User: An aspartate on a helix of the DUF721 domain-containing protein from an unclassified Prevotella offers a negative charge beside two valines, and a nanobody is modelled against that site.

The target sequence: MKRSEAKSLGQIIDEAINMTGQADDFNAYRLSSLWPDVVGQAINRMTTRRYVDSNHIFHVYLTSAVVKNELSFNRTALVEALNKAVGSTVITDIKFH

The starting nanobody: QVQLQESGGGLEQAGDSLRLSCAASGLSSSYLAAGWFRQAPGKEREFVAYIRVIFSPTYYTNSVKGRFTISRDNAKNTVYLQMNSLKPEDTAVYYCARSFTLKDLPSEEVYDYWGQGTQVTVSS

Backbone model:
């Protein structure tokens, strides 16, 4: 499920018009786009899909079980780093798949 | 906010060892990387070492490889720099720093929090 990253141009325009009521959706998209900057290129290349859901959970899909387990041990630091990179509290948790 | 405080600096003789500590306090102490930098009088601040939280790899500038070791103690929220075989050219103010990124860690620009520095002086 990756609807936040597959939005049409019309949907993006509608979200901009409703920014005050839907700032969370805009920030969710920004948070997802900042993943490479937070984790670096090596981990980003192992990431096949990522998105924030409506419950404020960041979903990250990885090709390596070893990387998945290591990131899971550092979940709290990653949540804080991603929220800091956006500049607001967007997510409360990350689920690695 | 996170506050970083270095300690353990002092006056040593060449060949001696010294351990620097960097303790963090504040509401949140999370980080993805920690680093040590140093600044000798009249010189620009330079990278010394970093440690990443993910898989805990370390990296050192060439002039300190084999002599310095960076490590961390999560229970104490503290990062260390063990400095062995000290040389007069190690004389500097040493700064610890923390980053919320795993990218470009020798660059001081990616570090979000900095300590105030501790003086290390090595005489011949």

How should I read the effects of swaps in this binder?

Expert: However plausible, the structures and binding effects are computed, not measured. Numbering is sequential along each chain, with no antibody scheme.

User: Binder Tyr31 grazes target Ala77, Phe100 rests against Glu80, Ala81 and Lys84, and Lys103 salt-bridges to Asp37. Would Y31L, F100L and K103Y likely compromise the hold?

Expert: Yes, likely severely. No reliable pose emerges, so the loss cannot be traced to particular contacts.

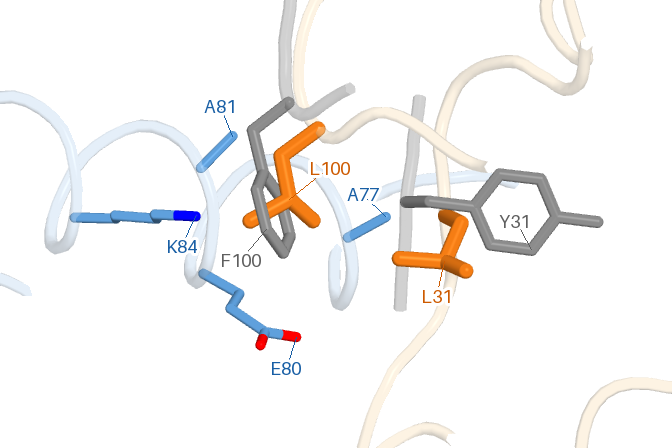
F100L and Y31L near target Ala77, Glu80, Ala81 and Lys84, with old side chains gray, new ones orange and target residues blue. The close-ups each come from a single predicted structure, whose polar contacts are dashed; the text follows the consensus of the predictions, so the two can differ.

User: What's the predicted outcome of Y31F with F100E, changing the same two rings beside target Ala77 and Glu80?

Expert: A large reduction, with no dependable pose. A carboxylate near target Glu80 could be repelled, though neither swap is isolated.

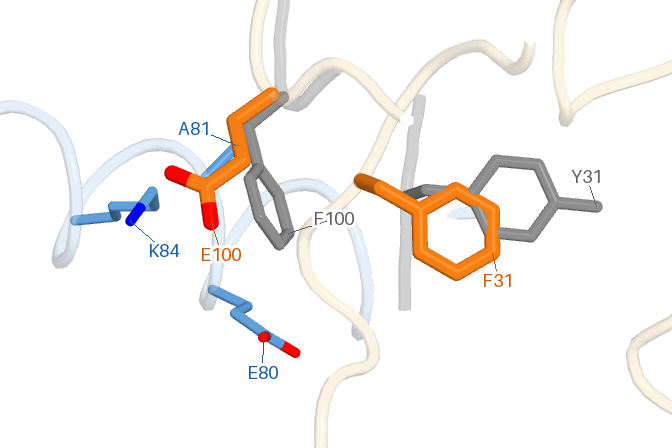
F100E and Y31F laid onto the earlier design's pose, beside target Glu80, Ala81 and Lys84.

User: In CDR2, Val53 meets target Asn74, while Phe55 covers Val66, Val67 and Glu70. Tell me whether V53Y and F55H, plus K103R opposite Asp37, improve predicted affinity.

Expert: No, predicted affinity drops sharply. This candidate cannot be placed with confidence, so contacts offer no explanation.

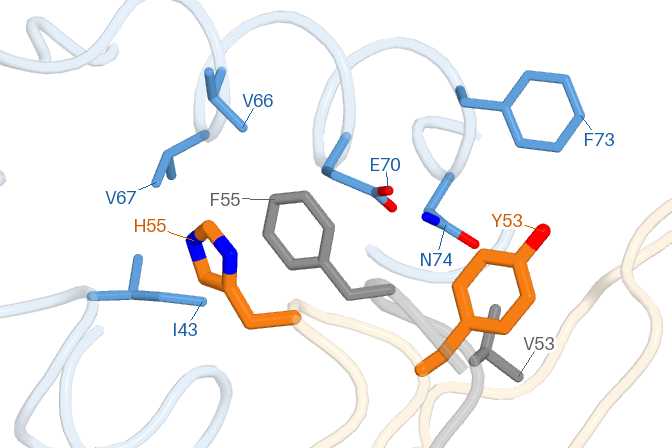
F55H and V53Y with target Val66, Val67, Glu70 and Asn74.

User: Does a candidate with V53T, beside target Asn74, and P57S, where the proline has no stable contact, retain less modelled affinity than the start?

Expert: No, it is predicted to hold more, and becomes the working design. Binder Thr53 hydrogen-bonds to Asn74, while Ser57 makes no lasting contact. Threonine keeps valine's branched shape and adds a hydroxyl suited to an amide, a plausible reason, although Ser57 may also contribute.

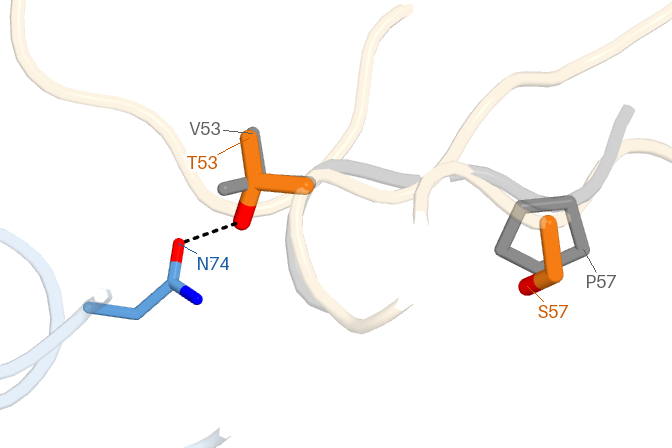
V53T and P57S with target Asn74.

User: Binder Ser30 touches target Ala77 and hydrogen-bonds to Glu80. Would S30R, with Y31H and F100L along that same target helix, likely loosen the hold?

Expert: Yes, likely by a lot. Yet binder Arg30 reaches Thr76 and salt-bridges to Glu80, His31 still grazes Ala77, and Leu100 keeps the ring's partners. The contacts do not readily explain the loss.

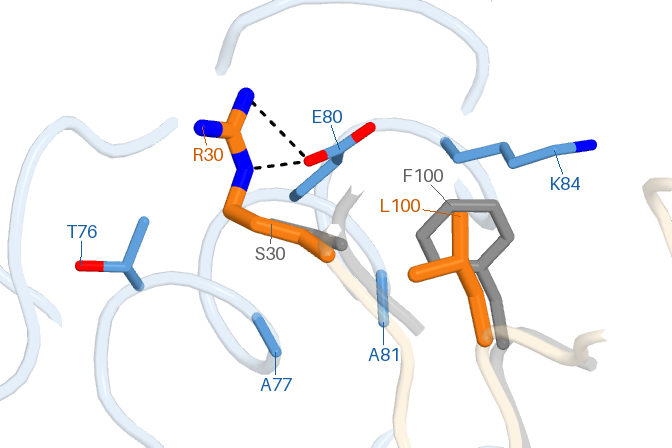
F100L and S30R with target Thr76, Ala77, Glu80, Ala81 and Lys84.

User: Binder Ile54 lies against target Leu71 and Asn74, and binder Asp112 against Lys84. What's the binding outcome of I54L with D112P?

Expert: A predicted reduction. Leu54 keeps both partners and adds target Glu70, but Pro112 lets go of Lys84. Removing an acid near that lysine, or constraining CDR3 with proline, may cost something, as may leucine's different shape.

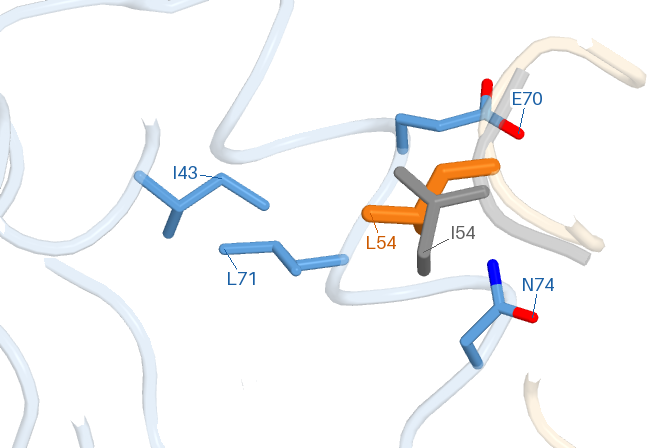
I54L with target Ile43, Glu70, Leu71 and Asn74.

User: Do S30K and Y31D, replacing the serine bonded to target Glu80 and the tyrosine skimming Ala77, improve computed affinity?

Expert: No, computed affinity falls steeply. Binder Lys30 touches Ala77 without the Glu80 bond, and Asp31 has no steady partner. Binder Ser29 gains contact with Glu80, but in CDR2, Thr53 loses its bond to Asn74 and Phe55 leaves Val66, suggesting that the whole fit shifts.

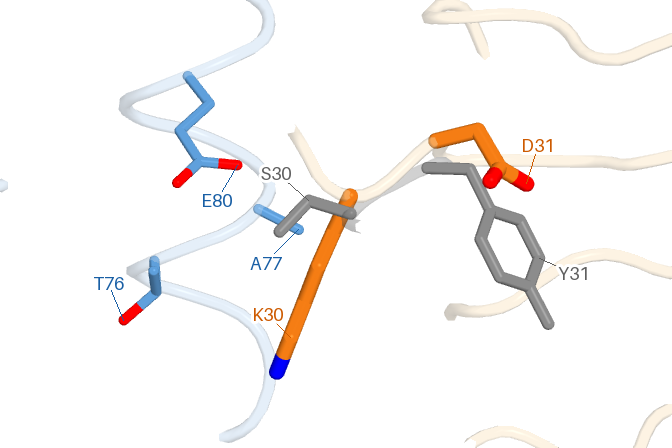
S30K and Y31D with target Thr76, Ala77 and Glu80.

User: Binder Phe100 spans target Glu80, Ala81 and Lys84, and Lys103 pairs with Asp37. Does the F100V, K103N candidate retain less predicted affinity than the working design?

Expert: Yes, far less is predicted. Val100 reaches only Ala81, and Asn103 merely brushes target Pro36, Asp37, Val38 and Gly40. Reduced packing and the missing salt bridge could both matter.

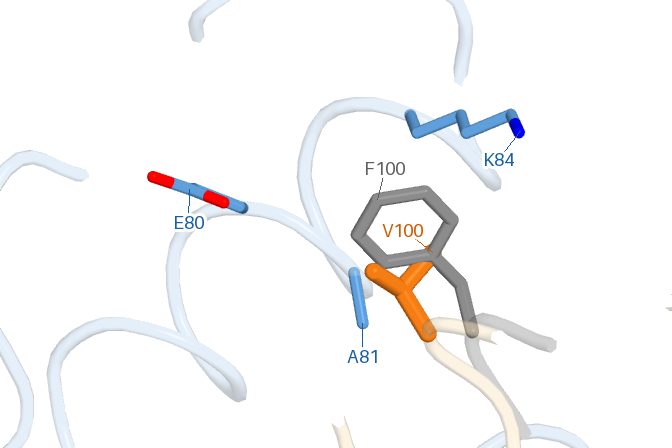
F100V with target Glu80, Ala81 and Lys84.

User: Binder Leu32 nestles against target Ala77 and Leu78. Would L32I, with K103I at the Asp37 salt bridge, likely compromise the hold?

Expert: Yes, probably badly, and no trustworthy pose results. Isoleucine cannot pair with an acid at 103, and its branching near the backbone might fit poorly at 32, but both ideas are inference.

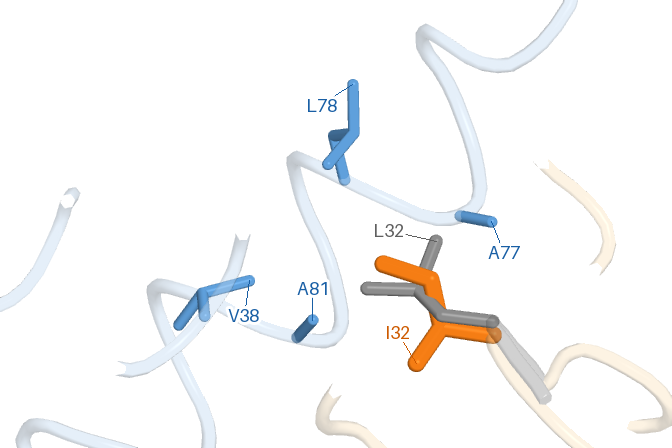
L32I with target Val38, Ala77, Leu78 and Ala81.

User: Arg52 in CDR2 has no consistent contact with the target. What's the binding outcome of R52K?

Expert: A predicted improvement, so Lys52 joins Thr53 and Ser57 in the working design. The lysine has no consistent contact either, leaving the gain unexplained. An indirect effect on the loop is possible.

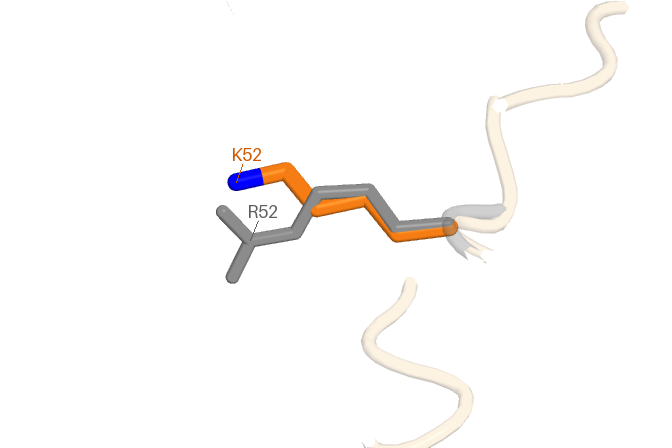
R52K, with no target residue close enough to be drawn.

User: Tell me whether S30R alone, replacing the serine that meets target Ala77 and bonds to Glu80, improves expected affinity.

Expert: No, expected affinity drops. Arg30 lies along target Thr76, Ala77 and Glu80, but the hydrogen bonds to Glu80 from binder positions 28 and 30 both disappear. Small hydroxyls seem to suit this acid better than a long cation does.

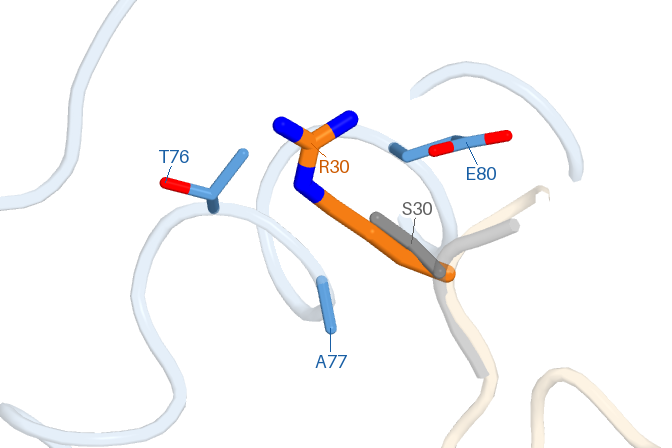
S30R with target Thr76, Ala77 and Glu80.

User: Binder Ile54 now contacts target Glu70, Leu71 and Asn74, while Leu102 touches Val39 and bonds backbone to backbone with Val38. Does the I54L, L102M candidate retain less modelled affinity?

Expert: Yes, it is modelled to retain less. Met102 preserves both interactions, while Leu54 trades Asn74 for target Ile43. Both candidates carrying Leu54 lose ground, hinting that branching near the backbone is preferred here, though neither isolates that swap.

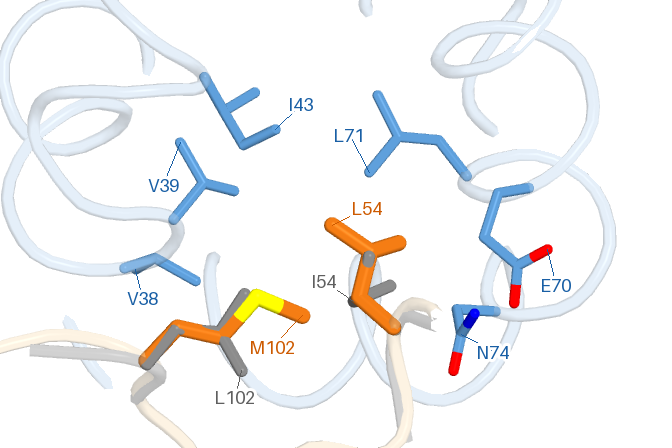
I54L and L102M with target Val38, Val39, Ile43, Glu70, Leu71 and Asn74.

User: Binder Tyr31 only skims target Ala77. Would Y31R likely compromise the hold?

Expert: Yes, likely to a large degree. Arg31 gains a salt bridge to target Glu80, but binder Ser28 loses its bond to that acid and Phe100 loses target Ala81. The new pairing apparently disturbs a better arrangement.

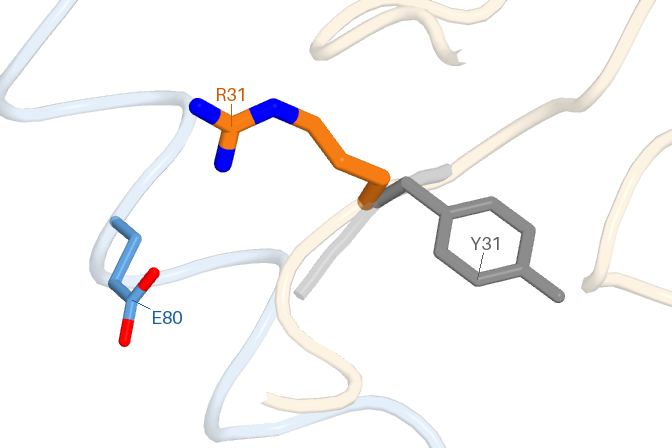
Y31R with target Glu80.

User: Binder Thr101 hydrogen-bonds to the backbone of target Asp37 and Val38, Lys103 pairs with Asp37, and Ile54 meets Glu70, Leu71 and Asn74. What's the outcome of I54V, T101K and K103R?

Expert: A predicted improvement, and all three enter the working design. Lys101 and Arg103 both salt-bridge to Asp37, with Arg103 also bonding to its backbone and touching target Gly40. Val54 keeps isoleucine's partners. Two cations around one acid plausibly help, but the credit cannot be divided.

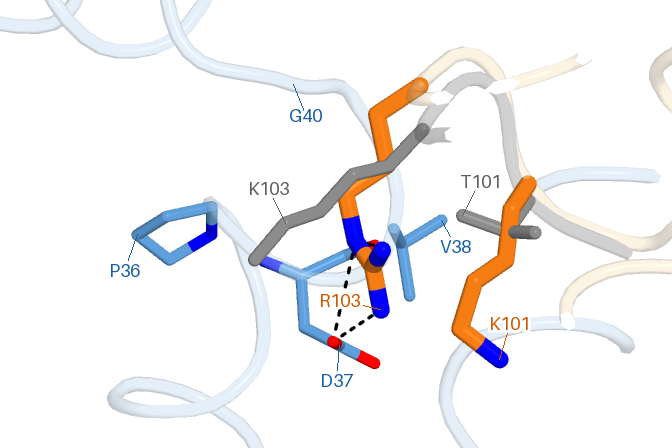
K103R and T101K with target Pro36, Asp37, Val38 and Gly40.

User: Does K101E, replacing the lysine now paired with target Asp37, improve predicted affinity?

Expert: No, predicted affinity plunges. Glu101 makes only glancing contact with target Asp37 and Val38. This single swap removes a salt bridge and puts like charges together, which probably explains the loss.

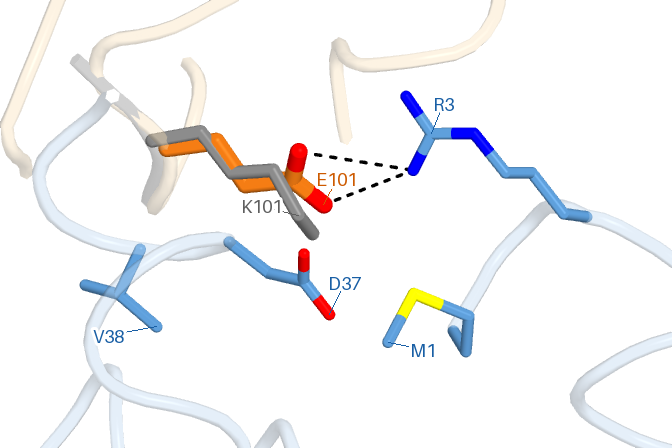
K101E with target Met1, Arg3, Asp37 and Val38.

User: Binder Phe55 covers target Val66, Val67 and Glu70, with a backbone hydrogen bond to Glu70. Does the F55H candidate retain less computed affinity than the working design?

Expert: Yes, it is computed to retain much less. His55 keeps Glu70 but leaves both valines, and binder Val54 and Lys101 lose packing against Glu70 and Asp37, respectively. A smaller, more polar ring seems a poor cover for this greasy patch.

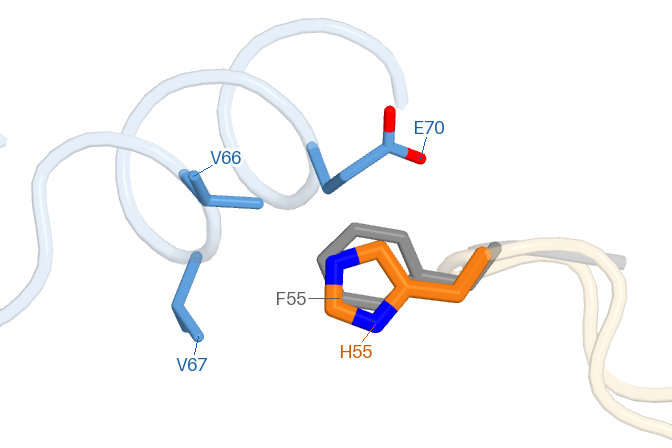
F55H with target Val66, Val67 and Glu70.

User: Would L32Y, V54N and F55I likely weaken the hold, given that the old residues meet target Leu78, Leu71 and Val66, respectively, among others?

Expert: Yes, probably greatly. No convincing pose is found. Three nonpolar contacts change size or polarity at once, so no single swap can be blamed.

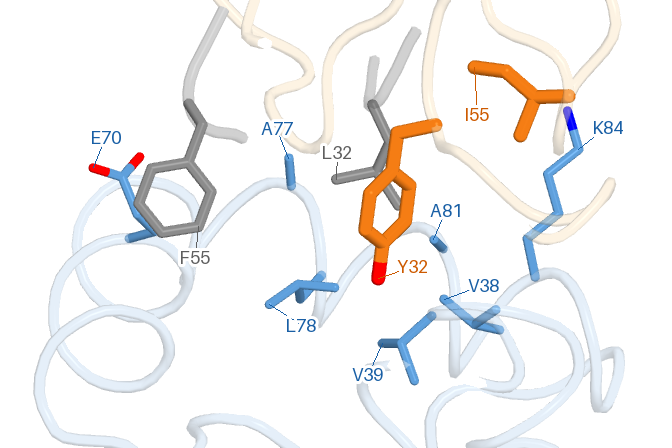
L32Y and F55I with target Val38, Glu70, Ala77, Leu78 and Ala81.

User: What's the binding outcome of F55E alone, replacing the ring over target Val66, Val67 and Glu70?

Expert: A large predicted reduction. Glu55 keeps the backbone bond and packing with Glu70 but abandons the valines. As with histidine, lost nonpolar contact is the likely cause, perhaps compounded by repulsion from Glu70.

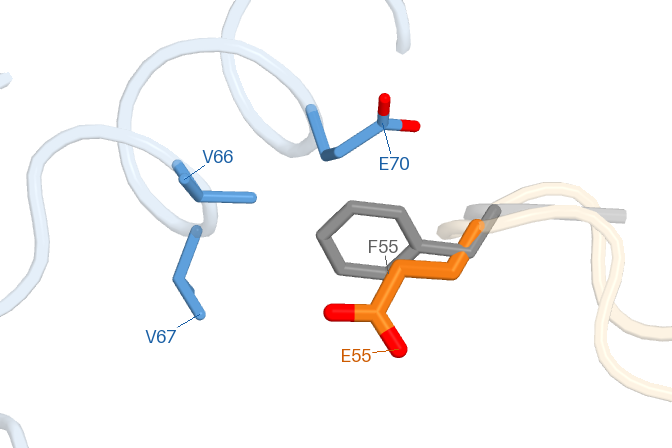
F55E with target Val66, Val67 and Glu70.

User: Binder Val54 and Phe55 share target Glu70, and Phe100 spans Glu80, Ala81 and Lys84. Tell me whether V54I, F55G and F100L improve expected affinity.

Expert: No, expected affinity drops heavily. Gly55 keeps only the backbone bond, Leu100 touches only Ala81, Ile54 misses Glu70, and binder Lys101 loses packing against Asp37. Removing both rings probably strips away much of the buried surface.

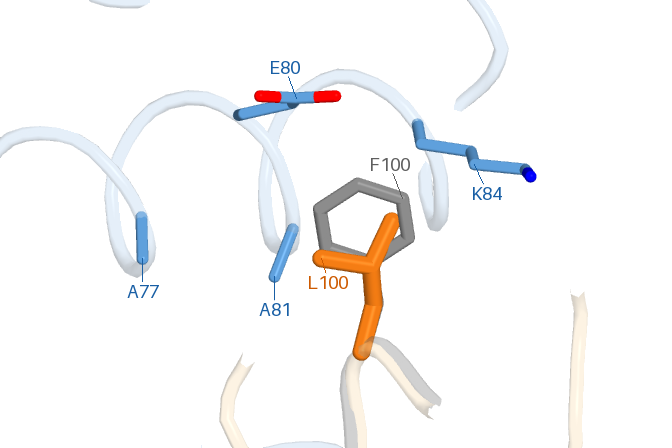
F100L with target Ala77, Glu80, Ala81 and Lys84.

User: Which design comes out best overall?

Expert: The one carrying R52K, V53T, I54V, P57S, T101K and K103R. It is predicted to bind far better than the start, with a confidently modelled interface.

Its sequence: QVQLQESGGGLEQAGDSLRLSCAASGLSSSYLAAGWFRQAPGKEREFVAYIKTVFSSTYYTNSVKGRFTISRDNAKNTVYLQMNSLKPEDTAVYYCARSFKLRDLPSEEVYDYWGQGTQVTVSS

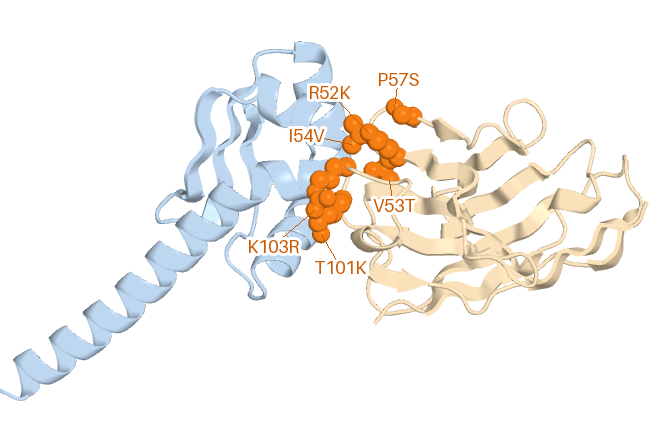
The whole final complex, with the target pale blue, the binder pale orange and side chains that differ from the start as orange spheres.

User: What does this target want from a binder?

Expert: In CDR3, the predictions favor cations at 101 and 103 around target Asp37, with Leu102 between them bonding to the backbone of target Val38. They also favor Phe100 across target Glu80, Ala81 and Lys84, although it is only ever replaced alongside other swaps.

In CDR2, they favor Phe55 over target Val66 and Val67, a compact branched residue such as valine at 54 against Leu71, and a hydroxyl at 53 for Asn74. Lysine is preferred to arginine at 52 for reasons the contacts do not reveal. In CDR1, they favor serines at 28 and 30 bonding to target Glu80, Tyr31 left in place, and Leu32 against target Ala77 and Leu78.

They disfavor an acid at binder position 101, polar replacements for Phe55, and long cations at 30 or 31, even when one forms a salt bridge with target Glu80.